The target was human nucleoredoxin-like protein 2 (NXNL2): MVDILGERHLVTCKGATVEAEAALQNKVVALYFAAARCAPSRDFTPLLCDFYTALVAEARRPAPFEVVFVSADGSSQEMLDFMRELHGAWLALPFHDPYRHELRKRYNVTAIPKLVIVKQNGEVITNKGRKQIRERGLACFQDWVEAADIFQNFSV

The starting binder was a 126-residue nanobody: QLQLVESGGGLVQPGGSLRLSCEASGFTFSDYAMGWYRQAPGKQRELVAFITSGGSTNYADSVKGRFTISRDNAKNTVYLQMNSLRPEDTAIYYCAAGEYTITWDSGSYEVTYDYWGKGTPVTVSS

Here is the predicted structure of the unmutated complex.
Amino acid sequence: MVDILGERHLVTCKGATVEAEAALQNKVVALYFAAARCAPSRDFTPLLCDFYTALVAEARRPAPFEVVFVSADGSSQEMLDFMRELHGAWLALPFHDPYRHELRKRYNVTAIPKLVIVKQNGEVITNKGRKQIRERGLACFQDWVEAADIFQNFSV
Amino acid sequence: QLQLVESGGGLVQPGGSLRLSCEASGFTFSDYAMGWYRQAPGKQRELVAFITSGGSTNYADSVKGRFTISRDNAKNTVYLQMNSLRPEDTAIYYCAAGEYTITWDSGSYEVTYDYWGKGTPVTVSS
Repeated sequence: MVDILGERHLVTCKGATVEAEAALQNKVVALYFAAARCAPSRDFTPLLCDFYTALVAEARRPAPFEVVFVSADGSSQEMLDFMRELHGAWLALPFHDPYRHELRKRYNVTAIPKLVIVKQNGEVITNKGRKQIRERGLACFQDWVEAADIFQNFSV
Repeated sequence: QLQLVESGGGLVQPGGSLRLSCEASGFTFSDYAMGWYRQAPGKQRELVAFITSGGSTNYADSVKGRFTISRDNAKNTVYLQMNSLRPEDTAIYYCAAGEYTITWDSGSYEVTYDYWGKGTPVTVSS
């Protein structure tokens, strides 16, 4: 995540701040572009939450996986309410961080929701993460972690 | 592998009704937007109706008030209830499943259909 993280901070749904490099190192990272008032985003977010929870929060050996929400919301309150209502225990770029717009441009995100799976250096593993989760469930993570060259034991 | 199988087509008199069914097999049916399309001889395939994974519906103007799309996620099935049928409704009816999004710039719905059924013929004639 060096190329896209720099010295940035991420936030939790409770407002706690974490350093992006420390939170994301040695992990497969999913960039989640979405918004609270976007019906397709609201429809997909619970599926992503189940996926994340099974891999990370409830796993005997948590997978090396993290989600970074990149909000397209119109206000920080809409963003936070969305995270509290539907999101898993993952991270987000702060609402006021203009880097949200740079990430959208970098990954050519023209429609939401979009789930882009990236390596540590920001290279795309797949820009079809939503479809892969929907069609293959947890099995798709094995392909992602192999593509990222991460060799860590986890329960899937 | 998601597979879509339509049924319920046939021959019906004008003013009659038919109920089409589309049964999906595979993963996560509830996460797909489902659509009905039709293609009459010599014409291009056109949208009839779609229903989002959240249950929102949309209809072509030519069928509003006569057709109703619905889904039963427990049975992995989407339905098209067709009432007050007309000869111009004669077509092969296709079920489709896909991903819907909202475009960043315009806020418009966009649907990308990943899967299509083989179709069920409907003929409305005396």

The site combined helices and loops. The binder's CDR3 lay against target Cys38 to Pro40 and Val109 to Ile112, CDR2 met target Asp43, and CDR1 joined CDR3 at a charged helix bearing target Arg130, Lys131, Arg134 and Glu135. Numbering is sequential along each chain and follows no antibody scheme. All structures and binding effects described here were computed, not measured.

## Variant 1: positions 103 and 108

Thr103Glu + Ser108Thr left the modelled interaction about as strong as in the parent, meaning the best design so far. Binder residue 103 only grazed target Thr110 and Ala111 with either side chain, and residue 108 made no lasting contact. The starting design remained the parent.

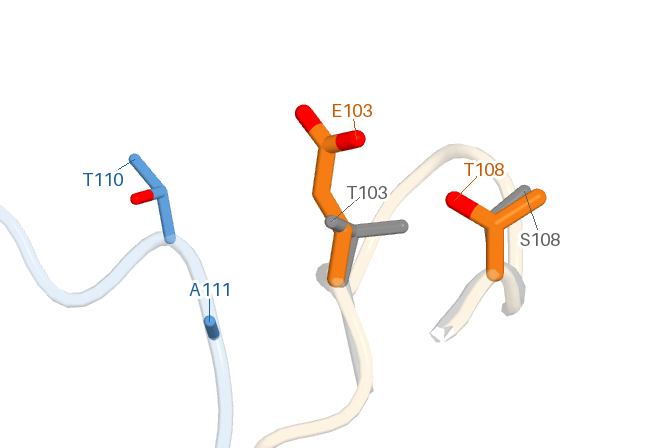
Thr103Glu + Ser108Thr with target Thr110 and Ala111, showing old side chains in gray, new ones in orange and target residues in blue. In every panel, a dashed line is a polar contact in that particular model; only those that persist from model to model count as bonds in the text.

## Variant 2: positions 53 and 103

Ser53Thr + Thr103Glu made no appreciable difference to the modelled interaction and was not kept. Threonine retained serine's hydroxyl group and its hydrogen bond to target Asp43, while binder Glu103 again stayed at the edge of the interface.

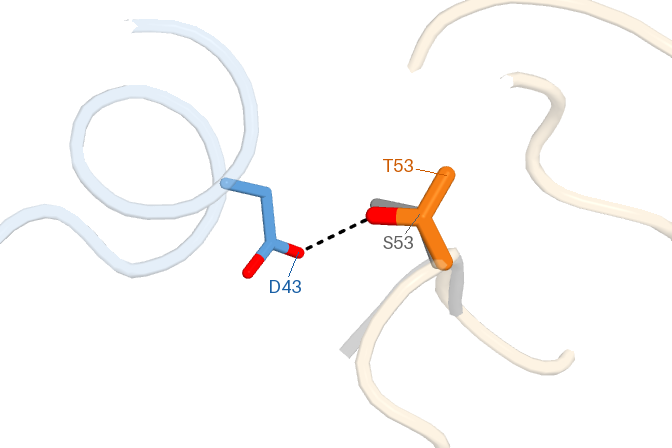
Ser53Thr beside target Asp43.

## Variant 3: position 56

With Ser56Arg, the modelled interaction got stronger. Serine had no steady partner, whereas the long, positively charged arginine formed a salt bridge with target Asp43, a plausible source of the gain. This variant became the parent.

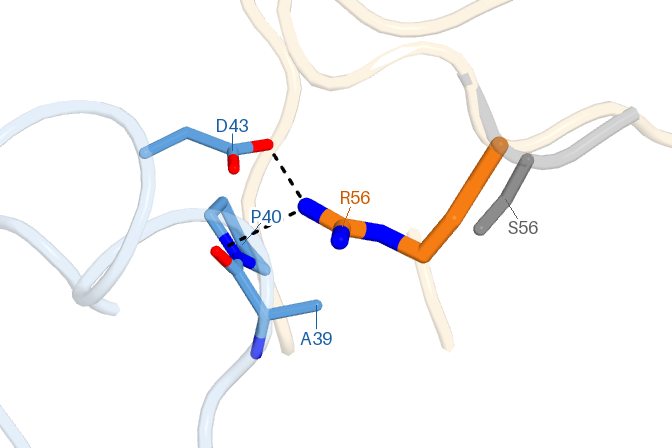
Ser56Arg with target Ala39, Pro40 and Asp43.

## Variant 4: positions 56 and 103

Arg56Tyr + Thr103Glu weakened the modelled interaction. Neutral tyrosine gave up the salt bridge to target Asp43 and found no replacement, and binder Asp114 lost its bridge to target Arg134. New contacts elsewhere apparently failed to compensate, so the parent stood.

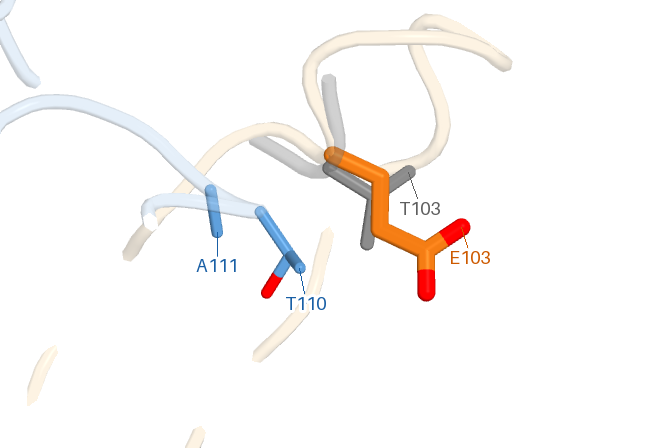
Thr103Glu near target Thr110 and Ala111.

## Variant 5: positions 56 and 103

Arg56Ser + Thr103Gln made the modelled interaction slightly stronger. The contacts offered no explanation: the bridge to target Asp43 disappeared, and glutamine skimmed target Thr110 and Ala111 as threonine had. The new parent differed from the start only by Thr103Gln, which pointed to glutamine as the useful change.

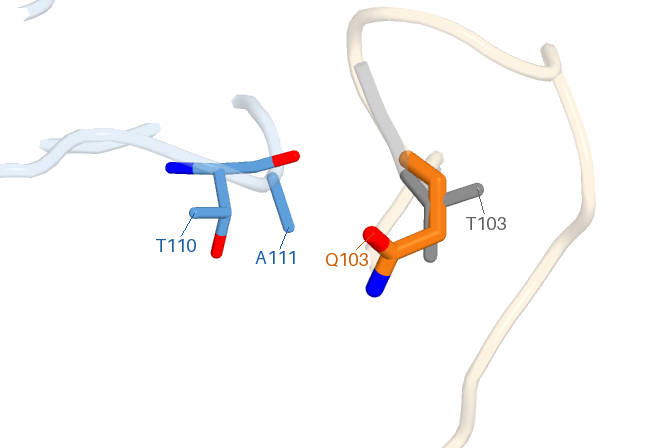
Thr103Gln near target Thr110 and Ala111.

## Variant 6: position 103

After Gln103Val, the modelled interaction was far weaker. Short, branched valine touched target Thr110 and Ala111 as lightly as glutamine had. Elsewhere, however, binder Asp31 lost its packing against target Phe44 and its salt bridges to Arg130 and Arg134, suggesting an indirect effect on how the nanobody sat. Gln103 stayed.

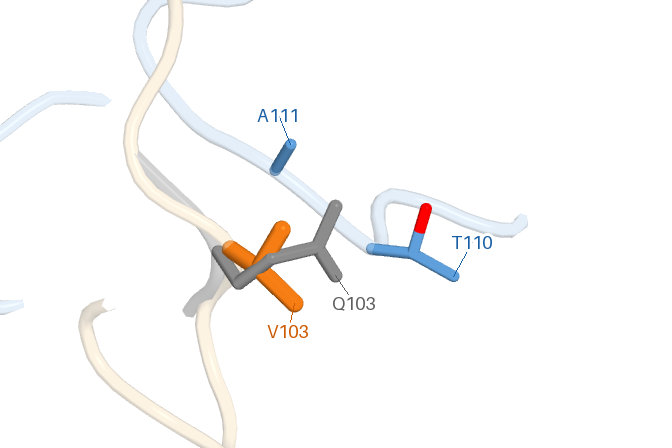
Gln103Val near target Thr110 and Ala111.

## Variant 7: positions 53 and 103

Ser53Met + Gln103Glu greatly weakened the modelled interaction and was discarded. Methionine rested against target Asp43, and binder Tyr100 gained a hydrogen bond to it, while Glu103 remained peripheral. Binder Asp31 again lost target Phe44, Arg130 and Arg134, which may have outweighed those gains.

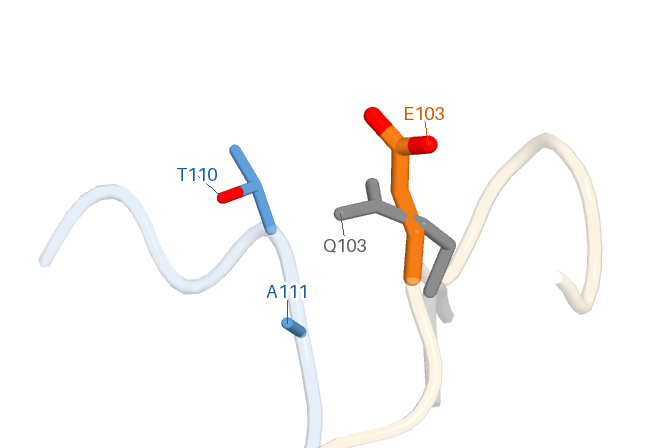
Gln103Glu near target Thr110 and Ala111.

## Variant 8: positions 27, 56 and 103

Phe27Tyr + Ser56Arg + Gln103Val gave a much weaker modelled interaction. Binder Arg56 bridged to target Asp43 and lay against Ala39, and the new tyrosine brushed target Glu135. As with Gln103Val alone, though, binder Asp31 lost its packing and salt bridges. A previously helpful arginine did not rescue the combination, and the parent was retained.

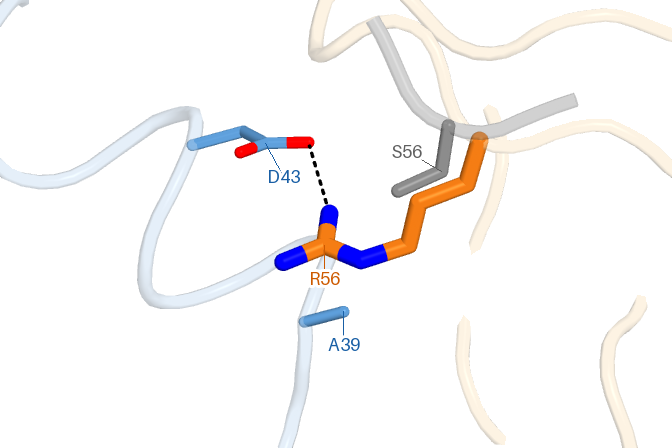
Ser56Arg with target Ala39 and Asp43.

## Variant 9: positions 50 and 103

The modelled interaction with Phe50Tyr + Gln103Glu was far weaker. Binder Phe50 had made no steady target contact, and the variant could not be placed reliably on the target, leaving no contacts to interpret. Neither substitution was kept.

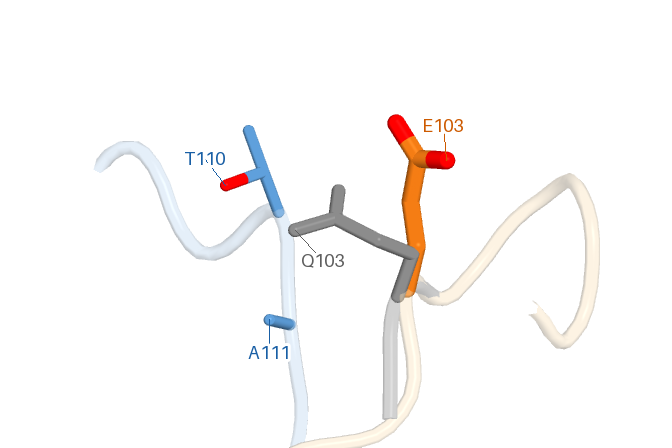
Gln103Glu with target Thr110 and Ala111.

## Variant 10: positions 103 and 104

Gln103Glu + Trp104Met weakened the modelled interaction and was dropped. Tryptophan's broad ring had nestled among target Phe33, Ala72, Arg104, Val109 and Ile112. Methionine kept the backbone hydrogen bond to target Thr110 but packed only against Arg104, Thr110 and Ile112. It probably filled the space less well, although Glu103 came with it and binder Asp31 also lost contacts.

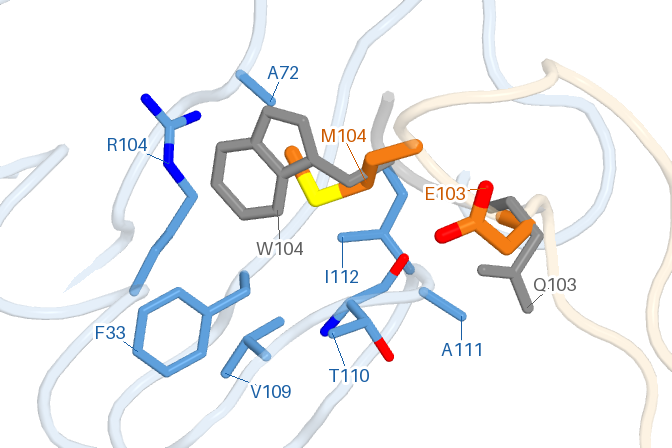
Gln103Glu + Trp104Met with target Phe33, Ala72, Arg104 and Val109 to Ile112.

## Variant 11: position 53

Ser53Tyr strengthened the modelled interaction slightly and was carried forward. Like serine, tyrosine hardly touched target Asp43, so the benefit may have been indirect. Binder Tyr100 gained packing and a hydrogen bond with that aspartate, and binder Trp104 settled against target Thr110.

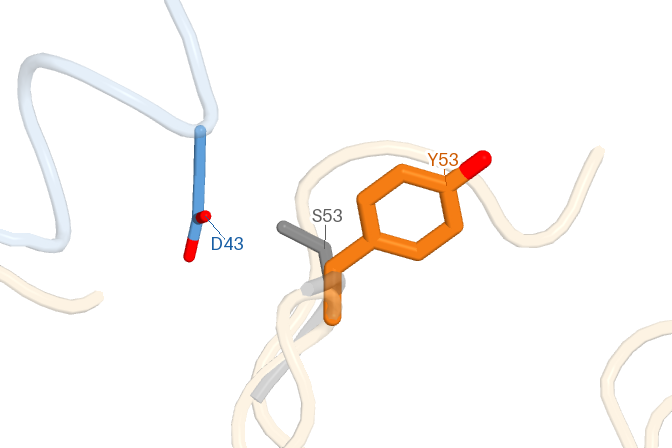
Ser53Tyr beside target Asp43.

## Variant 12: positions 53, 103 and 110

With Tyr53Ser + Gln103Glu + Glu110Thr, the modelled interaction got weaker. Binder Tyr100 lost its recently gained contacts with target Asp43, consistent with the return to Ser53. Binder residue 110 also lost a faint contact with target Ala111, while residue 103 stayed marginal. No single substitution could be blamed, and none was kept.

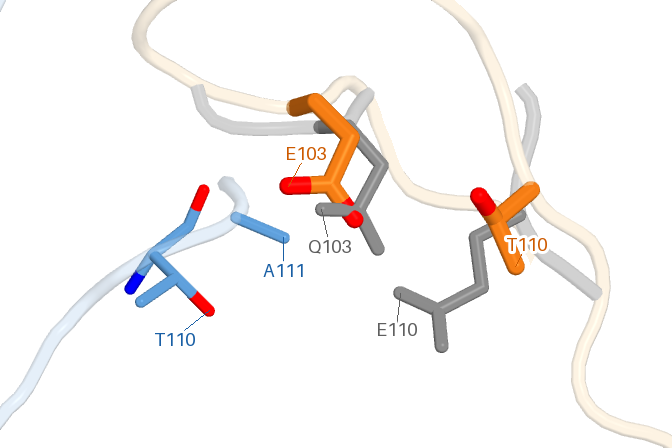
Gln103Glu + Glu110Thr with target Thr110 and Ala111.

## Variant 13: positions 53 and 103

Tyr53Arg + Gln103Glu left the modelled interaction much weaker, and the parent stood. Arginine hydrogen-bonded to the backbone of target Asp43 without forming a salt bridge, a reminder that nearby opposite charges need not pair. Binder Asp31 lost its packing against target Phe44 and Leu47 and its bridge to Arg130, which may have contributed.

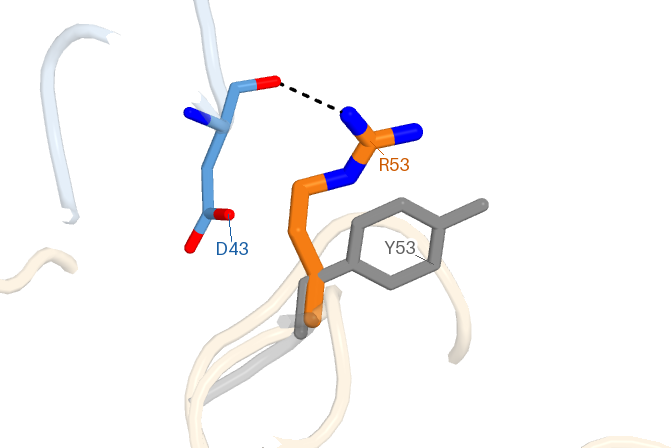
Tyr53Arg beside target Asp43.

## Variant 14: positions 30 and 56

Ser30Arg + Ser56Arg produced a slightly stronger modelled interaction and became the parent. Where binder Ser30 had grazed target Arg134, arginine lay along target Leu47 and formed a salt bridge with Asp50, using both its hydrocarbon stem and its charged tip. Binder Arg56 merely brushed target Ala39 this time. Arg30 thus looked the likelier contributor, but it was not tested alone.

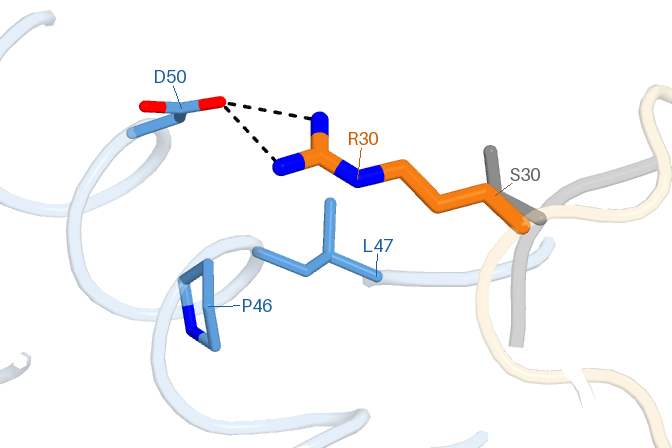
Ser30Arg with target Pro46, Leu47 and Asp50.

## Variant 15: positions 32 and 115

Tyr32Gln + Tyr115Gln made the modelled interaction weaker. Both tyrosines had hydrogen-bonded to target Glu135. Binder Gln32 kept only the packing against target Arg134, and Gln115 had no steady partner. Glutamine can also donate hydrogen bonds but probably lacked the reach here, and the tyrosines stayed.

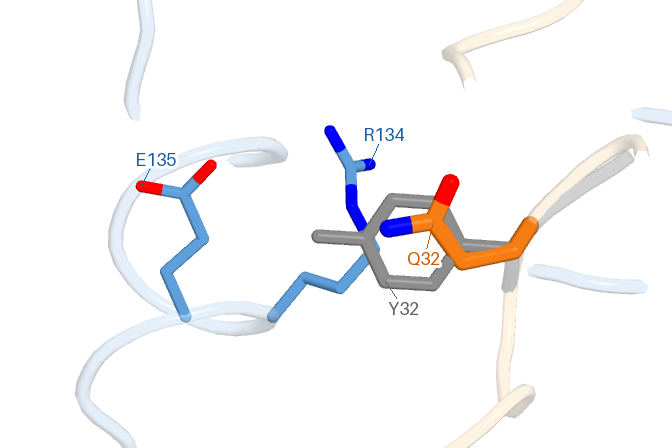
Tyr32Gln with target Arg134 and Glu135.

## Variant 16: positions 30, 53 and 103

Arg30Ser + Tyr53Ser + Gln103Glu weakened the modelled interaction and was set aside. At position 30, serine lost the bridge to target Asp50 and most contact with Leu47. At 53, it scarcely reached target Asp43, against which tyrosine had packed in this parent. Both losses fitted the outcome, though Glu103 may have shared responsibility.

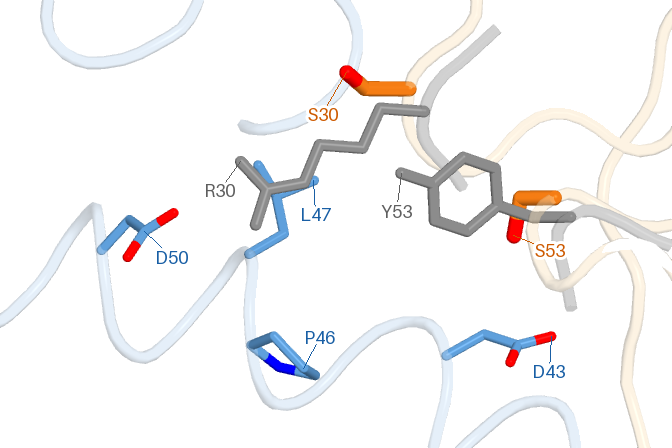
Arg30Ser + Tyr53Ser with target Asp43, Pro46, Leu47 and Asp50.

## Variant 17: positions 27 and 103

After Phe27Tyr + Gln103Val, the modelled interaction was essentially unchanged, so the parent remained. Unlike phenylalanine, tyrosine packed against target Glu135, Arg136 and Gly137, but binder Tyr32 lost its hydrogen bond to Glu135. Valine stayed peripheral, and this time binder Asp31 lost no salt bridges, perhaps explaining why the outcome was milder than in earlier valine variants.

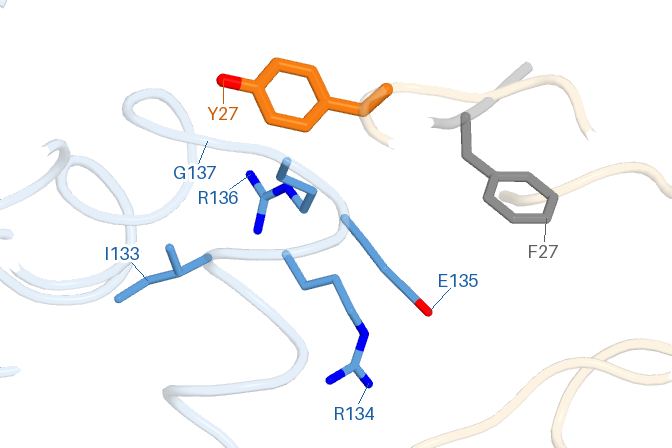
Phe27Tyr with target Ile133 to Gly137.

## Variant 18: positions 102 and 113

Ile102Met + Tyr113Phe slightly strengthened the modelled interaction, and both substitutions were kept. Flexible methionine preserved the packing against target Cys38 and Pro40 and the backbone hydrogen bond with Ile112, and added packing against Ile112. Binder residue 113 had no steady contact in either form. Elsewhere, binder Tyr109 gained contact with target Ala39 and Pro40, and binder Asp114 no longer sat near the like charge of target Glu135. The two substitutions' contributions were not separated.

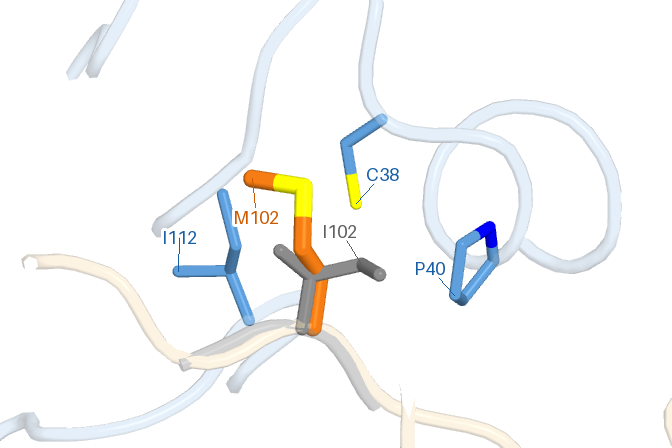
Ile102Met with target Cys38, Pro40 and Ile112.

## The resulting design

Variant 18 was the best design overall: QLQLVESGGGLVQPGGSLRLSCEASGFTFRDYAMGWYRQAPGKQRELVAFITYGGRTNYADSVKGRFTISRDNAKNTVYLQMNSLRPEDTAIYYCAAGEYTMQWDSGSYEVTFDYWGKGTPVTVSS

It carried Ser30Arg + Ser53Tyr + Ser56Arg + Ile102Met + Thr103Gln + Tyr113Phe. Mostly small steps added up to a far stronger modelled interaction than at the start, with a confidently predicted interface.

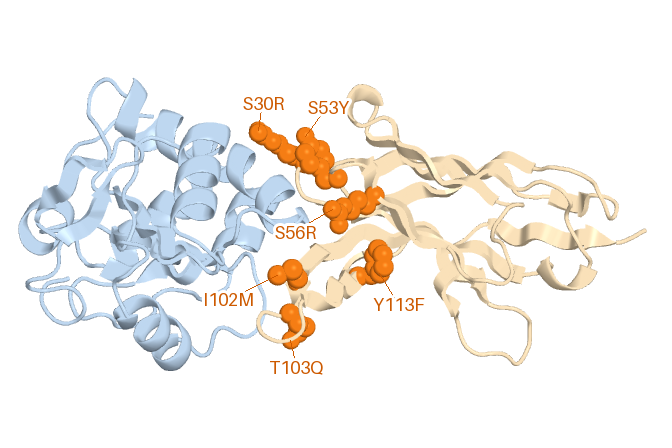
The whole final complex, with the target pale blue, the binder pale orange and side chains that differ from the start as orange spheres.

## What the predictions favored

At the target's loops, the predictions favored large hydrophobic side chains supported by backbone hydrogen bonds. Binder Met102 spanned target Cys38, Pro40 and Ile112, binder Trp104 reached target Phe33 and Ala72, and binder Tyr100 and Tyr109 covered target Ala39 and Pro40.

Along the helices, they favored complementary charges and long hydrogen-bond donors. Acidic binder Asp31 and Glu99 paired with target Arg130 and Arg134, and binder Arg30 with target Asp50. Binder Tyr32 and Tyr115 suited target Arg134 and Glu135. Near target Asp43, tyrosine at binder position 53 helped slightly, while arginine at 56 helped alone but made different contacts in different backgrounds.

Glutamine was preferred at binder position 103 despite minimal contact. No variant with glutamate there improved on its parent, and valine alone was very costly. The predictions also argued against combinations that shrank binder Trp104, replaced both Tyr32 and Tyr115, or broke the salt bridges of Asp31, which were often lost through substitutions in other loops.